Mutating a minibinder against a bacterial DUF6922 domain-containing protein

Target sequence: MSTVIKNINGKEYAYIAYRSGRKVVQRYIGPVSSPATKARLEAIASQKAVPQEFSWLFWDTDPAKIDLKANGRYVIERVLETGGFEEFSWIQKVYPTRLIMETCEISRKVSPKSKNFWRVWFDEGAY

Starting binder sequence: SIYKRMKALLRYAIENNDFSRKEAKSFLSSMAKYLRDNYSEDEAKSIEKKLYDVFESLLKKKQ

This is the structural model for those sequences.
């Protein structure tokens, strides 16, 4: 996932670009002049905010309020229980694999079915 | 290898986790994105083709 800045008539607009299947998708964030957009861009660059493409996982809260560092366990649990491989690969880029494995093993919010599913991935890896 | 690792997960998804064809195809698409983001174009294409063949084989058995 990367950020793309487009200059249109002297004003800058921010987008996120990511692959979805065989296509690159761009989603609008906002004008770069906006403080909210600047904060979002900084959070994305530092991997502190939920990318918009994964915000659907967090239906019970405002995704903009989720701090990936402070709320890491919550994010990992939701991805392991409800997410697919794309969401899982995202958190592998954000969190140490050991933290993800520990959360999967210990958390009561990750069902046994989900634990067994993701354990297949961990068992085939070099961990 | 990454192929063996992804094959195992895809197989488990289809055989043990009751993924439908649509769900499994979506899952495979997500794996393809990971491969394109982390491997060369040629390596990614090669692995994607192998995974697609596995996907079709496993779902054909299930149906």
């Amino acid at each position: 996932m990367s950020t793309v800045i487009k200059n249109i008539n002297g004003k800058e607009y921010a987008y996120i670009a990511y692959r979805s299947g065989r296509k690159v998708v761009q989603r609008y964030i906002g004008p770069v002049s906006s403080p909210a957009t600047k904060a979002r861009l900084e959070a994305i660059a530092s991997q502190k905010a939920v990318p918009q493409e994964f915000s659907w996982l967090f239906w019970d809260t405002d995704p903009a309020k989720i701090d990936l560092k402070a709320n890491g366990r919550y994010v990992i649990e939701r991805v392991l229980e409800t997410g697919g491989f794309e969401e899982f690969s995202w958190i592998q880029k954000v969190y140490p694999t050991r933290l993800i494995m520990e959360t999967c093993e210990i958390s009561r919010k990750v069902s046994p079915k989900s634990k067994n599913f993701w354990r297949v991935w961990f068992d085939e890896g070099a961990y | 290898s990454i192929y063996k690792r992804m094959k195992a997960l895809l197989r488990y998804a289809i055989e043990n986790n009751d993924f439908s064809r649509k769900e499994a195809k979506s899952f495979l698409s997500s794996m393809a994105k990971y491969l394109r983001d982390n491997y060369s174009e040629d390596e990614a294409k090669s692995i994607e083709k192998k995974l697609y063949d596995v996907f079709e084989s496993l779902l054909k058995k299930k149906q």

All structures and changes in binding described here were predicted by computer, not measured.

1. The first mutant put methionine in place of the binder's Leu9, Ala13 and Phe27. All three had touched target Phe117, with Leu9 and Phe27 also on target Phe85, and Leu9 on target Val120 and Trp121. Predicted binding was stronger, and this mutant became the reference. Met9 and Met27 both reached target Trp118, Met9 left target Val120, and binder Asp18 gained a backbone hydrogen bond to target Lys113. Flexible methionines may fit this aromatic patch better, though no single mutation can be credited.

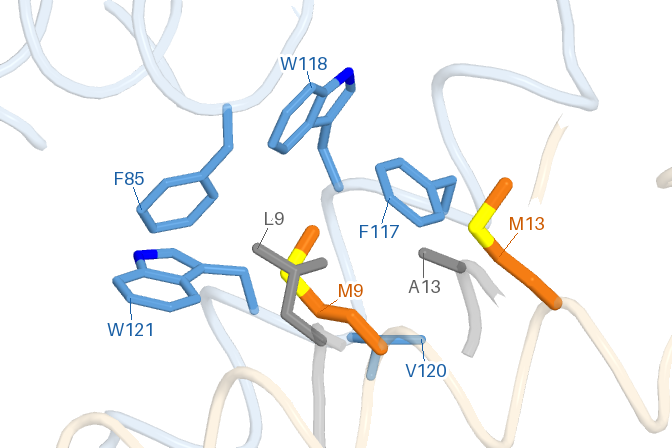
Methionine in place of Leu9 and Ala13 near target Phe85, Phe117, Trp118 and Trp121, with old side chains gray, new ones orange and target residues blue. In every panel, a dashed line is a polar contact in that particular model; the description keeps to bonds found in a majority of the models.

2. Next came isoleucine in place of Ala8 and tryptophan in place of both Met13 and Tyr34. Ala8 had rested on target Glu124, Met13 on target Phe117, and Tyr34 on target Phe85 and Ser89. The modelled interaction got much weaker. No reliable binding pose emerged, so the new contacts were unknown, but three bulkier side chains may have crowded the interface.

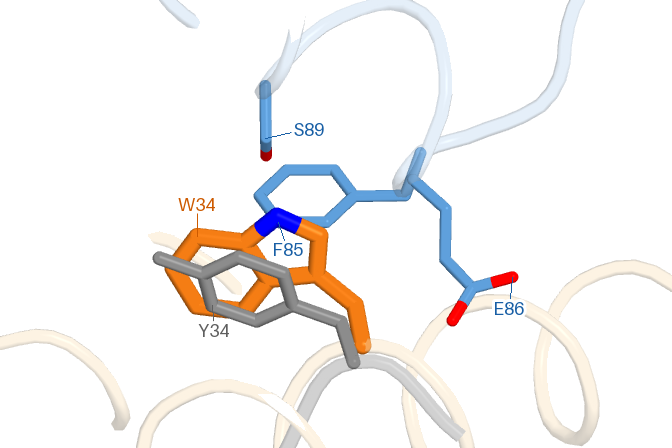
Tryptophan in place of Tyr34, overlaid on the reference pose near target Phe85, Glu86 and Ser89.

3. This mutant had threonine in place of Ile2, glutamine in place of Arg5 and valine in place of Glu23. Ile2 and Arg5 had packed against target Trp121, Arg5 also touching target Glu124 and Gly125, while Glu23 had a salt bridge to target Lys113. Predicted binding was weaker. Gln5 kept arginine's hydrogen bond to the target Trp121 backbone and added one to target Tyr127, but Thr2 only grazed the tryptophan and Val23 had no stable contact. Losing nonpolar cover and a charge pair probably outweighed the gain.

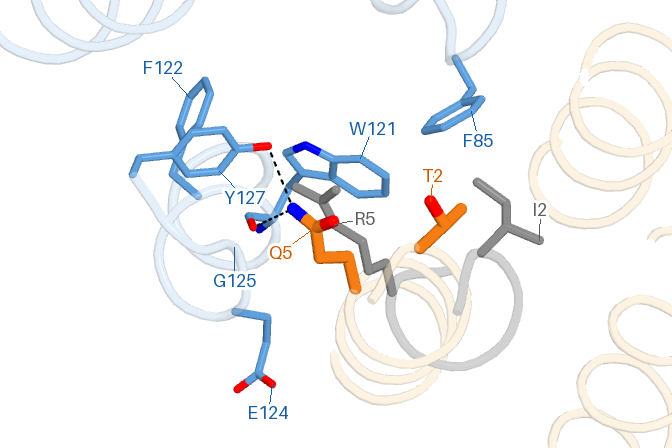
Glutamine in place of Arg5 and threonine in place of Ile2, near target Trp121, Glu124, Gly125 and Tyr127.

4. The binder's second helix received arginine in place of Lys33, lysine in place of Asp37 and aspartate in place of Asn38. Lys33 had paired with target Glu86, Asp37 had hydrogen bonded to the target Gly21 backbone while lying near that same glutamate, and Asn38 had brushed target Lys93. The modelled interaction got stronger, making this the new reference. Arg33 kept the salt bridge, Lys37 formed one with target Glu53, and Asp38 formed another with target Lys93. Together, the mutations likely helped by exchanging a repulsion for complementary charges.

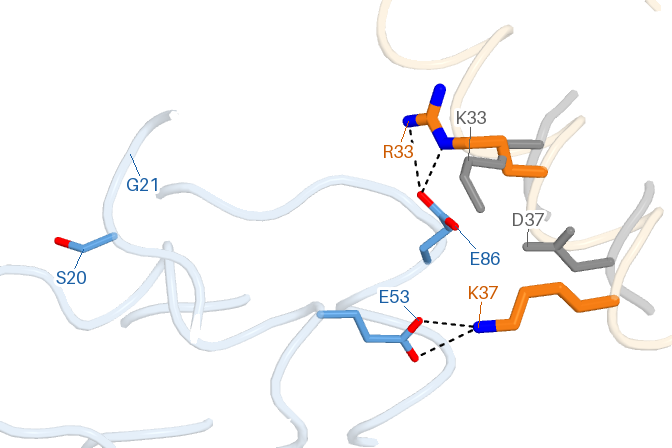
Lysine in place of Asp37 and arginine in place of Lys33, with target Gly21, Glu53 and Glu86.

5. The first helix took glutamine in place of Arg5, histidine in place of Met9 and phenylalanine in place of Tyr12. Arg5 had held the target Trp121 backbone, Met9 had sat among the target's aromatic rings, and Tyr12 had touched target Asn116, Phe117 and Val120. Predicted binding came out far weaker. His9 hydrogen bonded to the backbone of target Phe117 and Trp121 but lost target Trp118, Gln5 lacked its backbone bond this time, and Phe12 left target Phe117. A polar ring in a greasy site was a plausible cause, though it was not tested alone.

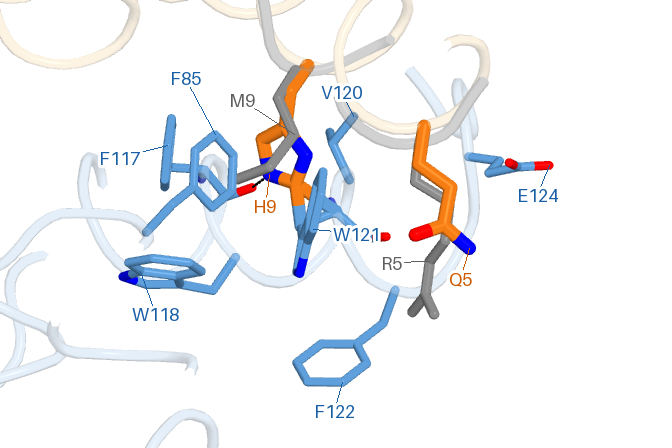
Histidine in place of Met9 and glutamine in place of Arg5, near target Phe85, Phe117, Trp118, Trp121 and Glu124.

6. A single mutation put serine in place of Tyr34, whose ring had leaned on target Phe85 and Ser89. Predicted binding was stronger, and the serine was carried into the reference. Ser34 still touched target Phe85, picked up target Glu86 and hydrogen bonded to target Ser89, as binder Asp38 now did too. The small side chain probably let the helix settle against these polar groups.

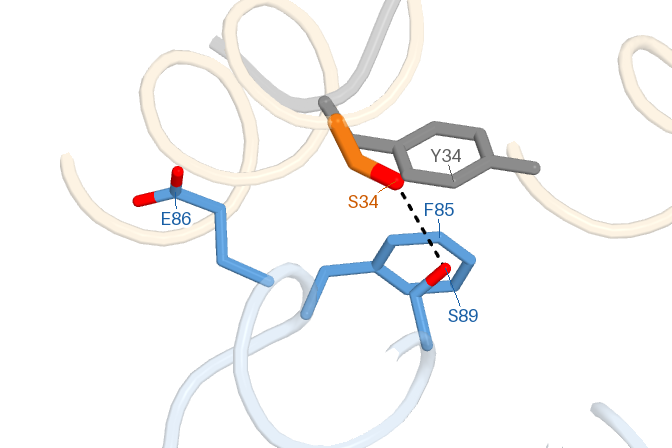
Serine in place of Tyr34, beside target Phe85, Glu86 and Ser89.

7. Histidine went in place of Met31, which had packed against target Phe85. This alone made the modelled interaction much weaker, and no dependable pose was found. A rigid, polar ring presumably could not replace a flexible, nonpolar chain against the target's phenylalanine.

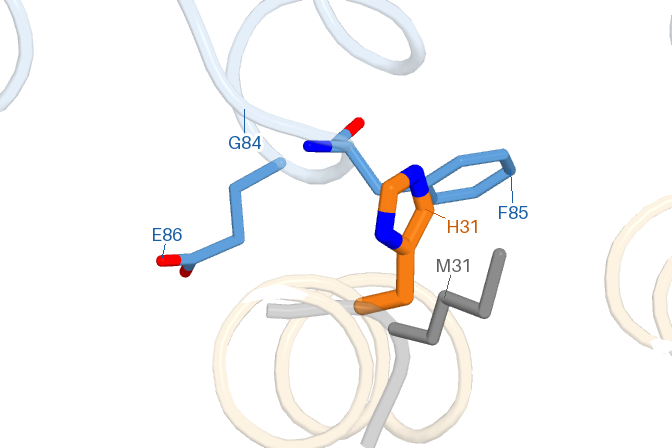
Histidine in place of Met31, overlaid on the reference pose near target Gly84, Phe85 and Glu86.

8. This mutant combined isoleucine in place of Met13, tyrosine in place of Phe19 and proline in place of Ser30. Met13 and Phe19 had touched target Phe117, Phe19 also met target Lys113, and Ser30 had hydrogen bonded to the backbone of target Phe85 and Glu86. Predicted binding was far weaker, with no trustworthy pose. Proline was a natural suspect, since it lacks serine's hydroxyl and disrupts helices, but the branched isoleucine could also have fitted poorly.

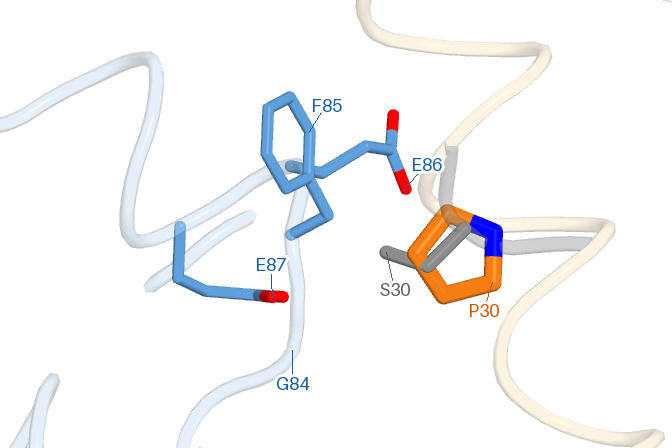
Proline in place of Ser30, overlaid on the reference pose near target Phe85 and Glu86.

9. Tyrosine in place of Phe19, the loop residue lying against target Lys113 and Phe117, was then tried alone. Predicted binding was essentially unchanged, so the reference stayed. Tyr19 kept both contacts, although binder Glu23 lost its salt bridge to target Lys113. This suggested that the previous mutant had suffered mainly from its other two mutations.

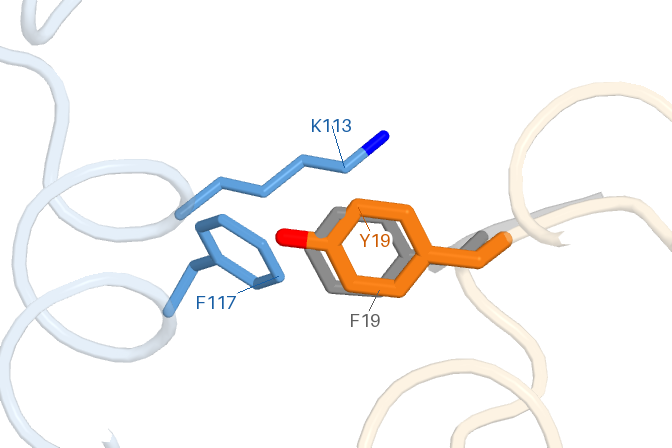
Tyrosine in place of Phe19, against target Lys113 and Phe117.

10. Here histidine went in place of Ala8, glutamine in place of Glu23 and glutamate in place of Ser30. The old residues had contacted target Glu124, target Lys113 and the backbone of target Phe85 and Glu86, respectively. The modelled interaction got much weaker, and the binder could not be placed with confidence. Glu30 may have been too large and too near the negative charge of target Glu86, though the other mutations could have contributed.

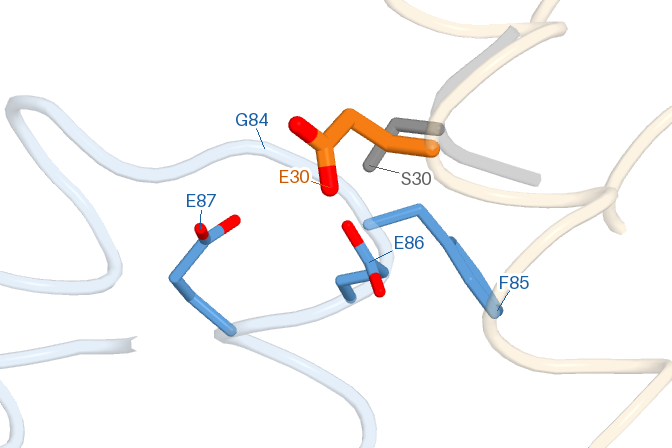
Glutamate in place of Ser30, overlaid on the reference pose near target Phe85, Glu86 and Glu87.

11. The next mutant carried lysine in place of Arg5, histidine in place of Phe19 and isoleucine in place of Glu23. Arg5 had gripped target Trp121, Phe19 had covered target Phe117 and Lys113, and Glu23 had paired with that lysine. Predicted binding was much weaker, again without a credible pose. Lysine keeps arginine's charge but lacks its flat hydrogen-bonding head, and histidine is more polar than phenylalanine, so several contacts may have suffered together.

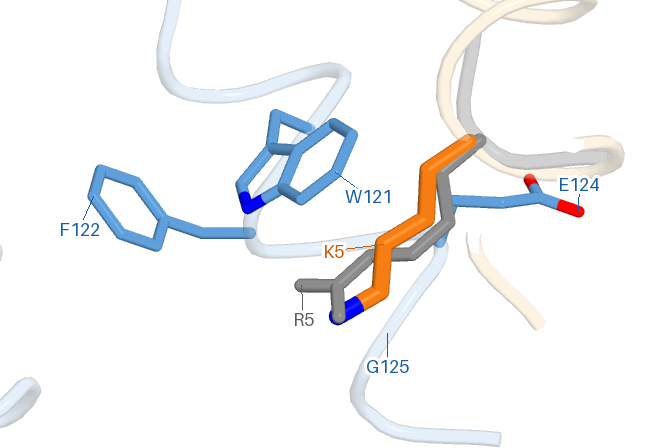
Lysine in place of Arg5, overlaid on the reference pose near target Trp121, Glu124 and Gly125.

12. In the binder's third helix, lysine went in place of Asp53, which had no lasting contact with the target. The modelled interaction stayed about the same, and the mutation was not kept. Lys53 made no stable contact either, which probably explained why reversing the charge mattered so little.

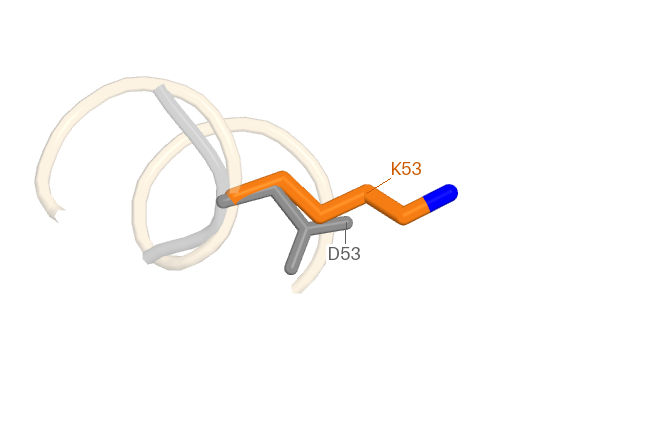
Lysine in place of binder Asp53, with no target residue close enough to show.

13. Another single mutation placed lysine in place of Met13, a neighbor of target Phe117. Far weaker binding was predicted. Lys13 still touched the ring, but binder Glu23, Met27 and Ser34 lost contacts with target Lys113, Gly84 and Glu86, respectively. A charge at this hydrophobic patch was probably costly and may have shifted the binder.

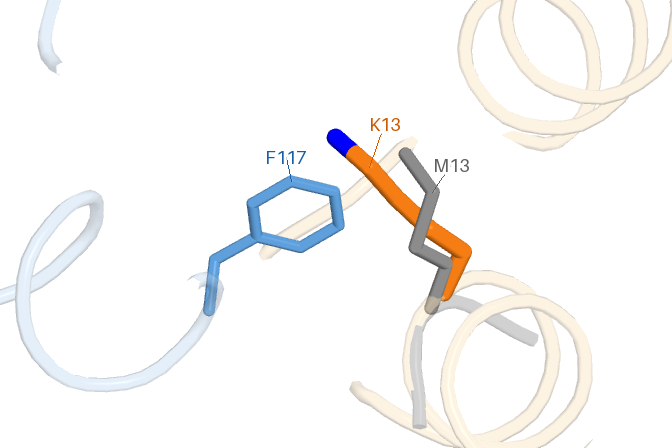
Lysine in place of Met13, next to target Phe117.

14. The binder's first loop took proline in place of Asn17, glutamate in place of Asp18 and tyrosine in place of Phe19. Asn17 had no persistent contact, Asp18 had bonded through its backbone to target Lys113, and Phe19 had touched that lysine and target Phe117. Predicted binding hardly changed, and the reference stood. Pro17 stayed clear of the target, and Glu18 kept the backbone bond, which needs no particular side chain. Tyr19 added a hydrogen bond to the target Lys113 backbone, perhaps offsetting the loss of binder Glu23's salt bridge.

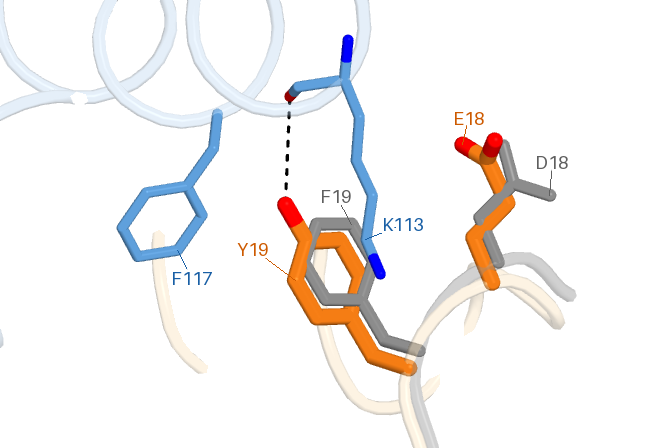
Tyrosine in place of Phe19 and glutamate in place of Asp18, with target Lys113 and Phe117.

15. Valine went in place of Tyr39, a loop residue that did not consistently touch the target. The modelled interaction was about as strong as before, and the tyrosine was retained. Val39 also stayed off the interface, and small gains and losses of packing elsewhere apparently balanced out.

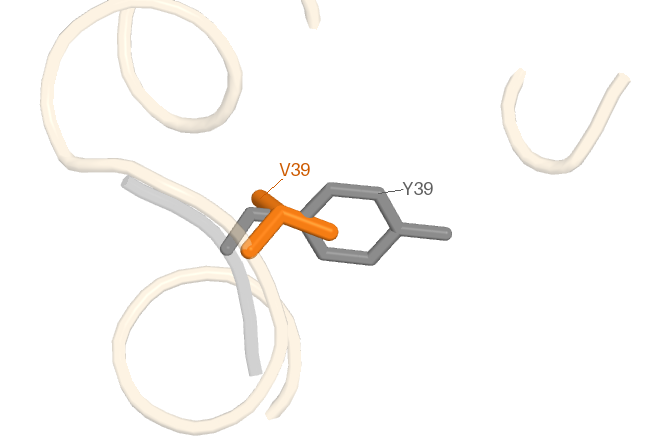
Valine in place of Tyr39, with no target residue near enough to draw.

16. This mutant had arginine in place of Lys4, leucine in place of Arg5 and glutamate in place of Lys37. Lys4 had formed a salt bridge with target Glu124, Arg5 had bonded to the target Trp121 backbone, and Lys37 by now bridged target Glu53 and Glu86. Predicted binding was far weaker, and no convincing pose remained. Leucine's side chain cannot hydrogen bond, and Glu37 would have faced two like charges, so either could have been responsible.

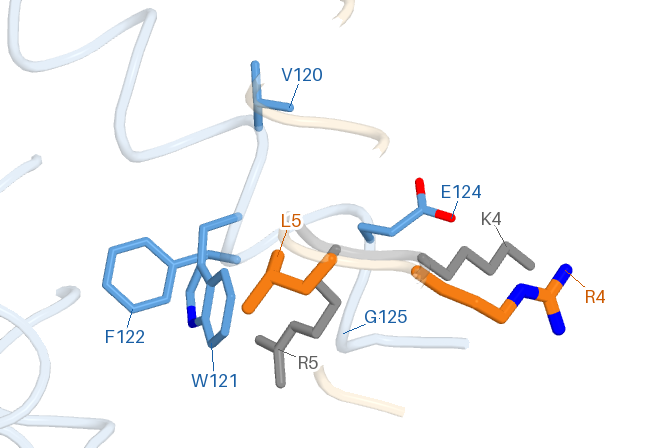
Leucine in place of Arg5 and arginine in place of Lys4, overlaid on the reference pose near target Trp121, Glu124 and Gly125.

17. Tyrosine in place of Phe19 was combined with glutamate in place of Asp42 and aspartate in place of Glu56. Only Phe19 had steadily touched the target, at Lys113 and Phe117. Predicted binding held level, leaving the reference as it was. Tyr19 preserved the packing, binder Glu23 again lost its salt bridge, and the two acidic residues were presumably too remote to matter.

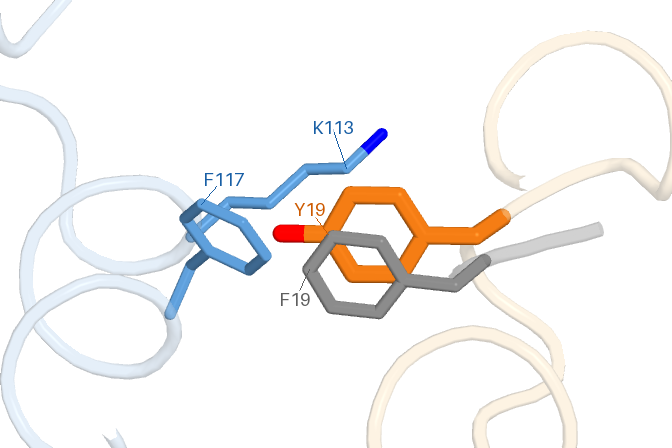
Tyrosine in place of Phe19, beside target Lys113 and Phe117.

18. Tyrosine in place of Phe19 also came with leucine in place of Lys25 and glutamate in place of Tyr52. Phe19 had lain on target Lys113 and Phe117, while the other two were off the interface. The modelled interaction showed no clear change, and nothing was adopted. Leu25 and Glu52 made no stable contacts, and Tyr19's hydrogen bond to the target Lys113 backbone again came with the loss of binder Glu23's salt bridge, a seemingly even trade.

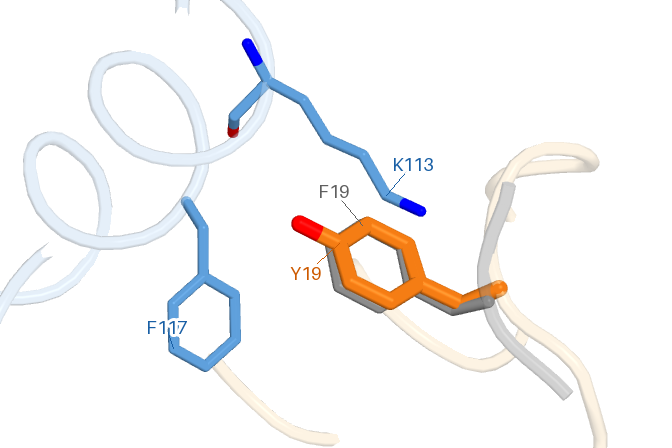
Tyrosine in place of Phe19, shown with target Lys113 and Phe117.

19. Glutamate went in place of Phe19, replacing the ring that lay against target Lys113 and Phe117. Predicted binding was weaker. Glu19 formed a salt bridge with the lysine but lost target Phe117, and binder Glu23 lost its own bridge. Since tyrosine had been tolerated, aromatic packing seemed to be worth more here than a charge pair.

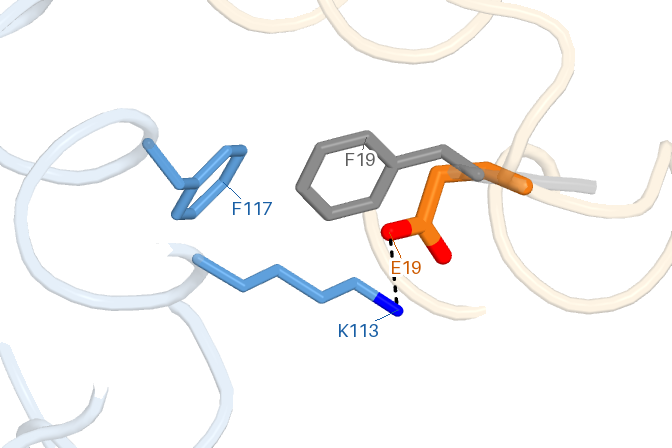
Glutamate in place of Phe19, near target Lys113 and Phe117.

The best design overall was mutant 6, which carried Met9, Met13, Met27, Arg33, Ser34, Lys37 and Asp38. Its modelled interface was confident, and its predicted binding was much stronger than that of the starting binder.

Final binder sequence: SIYKRMKAMLRYMIENNDFSRKEAKSMLSSMARSLRKDYSEDEAKSIEKKLYDVFESLLKKKQ

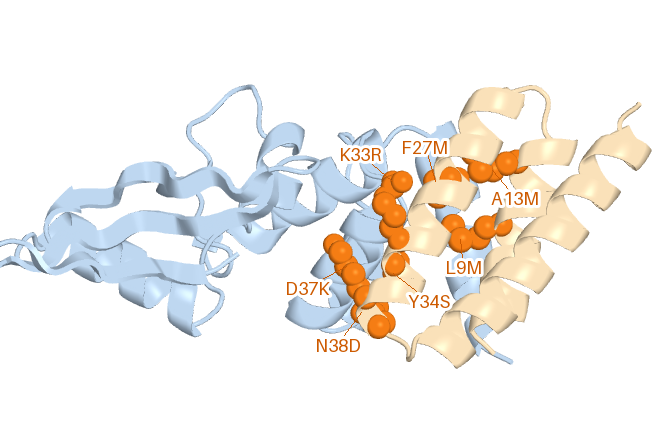
The final complex, with the target pale blue, the binder pale orange and the side chains that differ from the start as orange spheres.

Overall, the predictions favored nonpolar cover for the target's Phe85, Phe117, Trp118 and Trp121, supplied by methionines at binder positions 9, 13, 27 and 31 and an aromatic ring at 19, with Ile2 and Tyr12 alongside. They favored small serines at 30 and 34 to hydrogen bond with the target's Phe85 and Glu86 backbone and its Ser89, and every mutant that replaced binder Arg5, on target Trp121, fared worse, though always with other mutations present. Around the rim, the preferred design matched charges, with binder Lys4 facing target Glu124, Arg33 and Lys37 facing target Glu86 and Glu53, and Glu23 and Asp38 facing target Lys113 and Lys93. The clearest things to avoid were lysine at 13, histidine at 31 and glutamate at 19. Combined mutations also argued, less firmly, against histidine at 9, proline or glutamate at 30, added bulk at 8 or 34, and an acid at 37, while changes away from the interface made little predicted difference.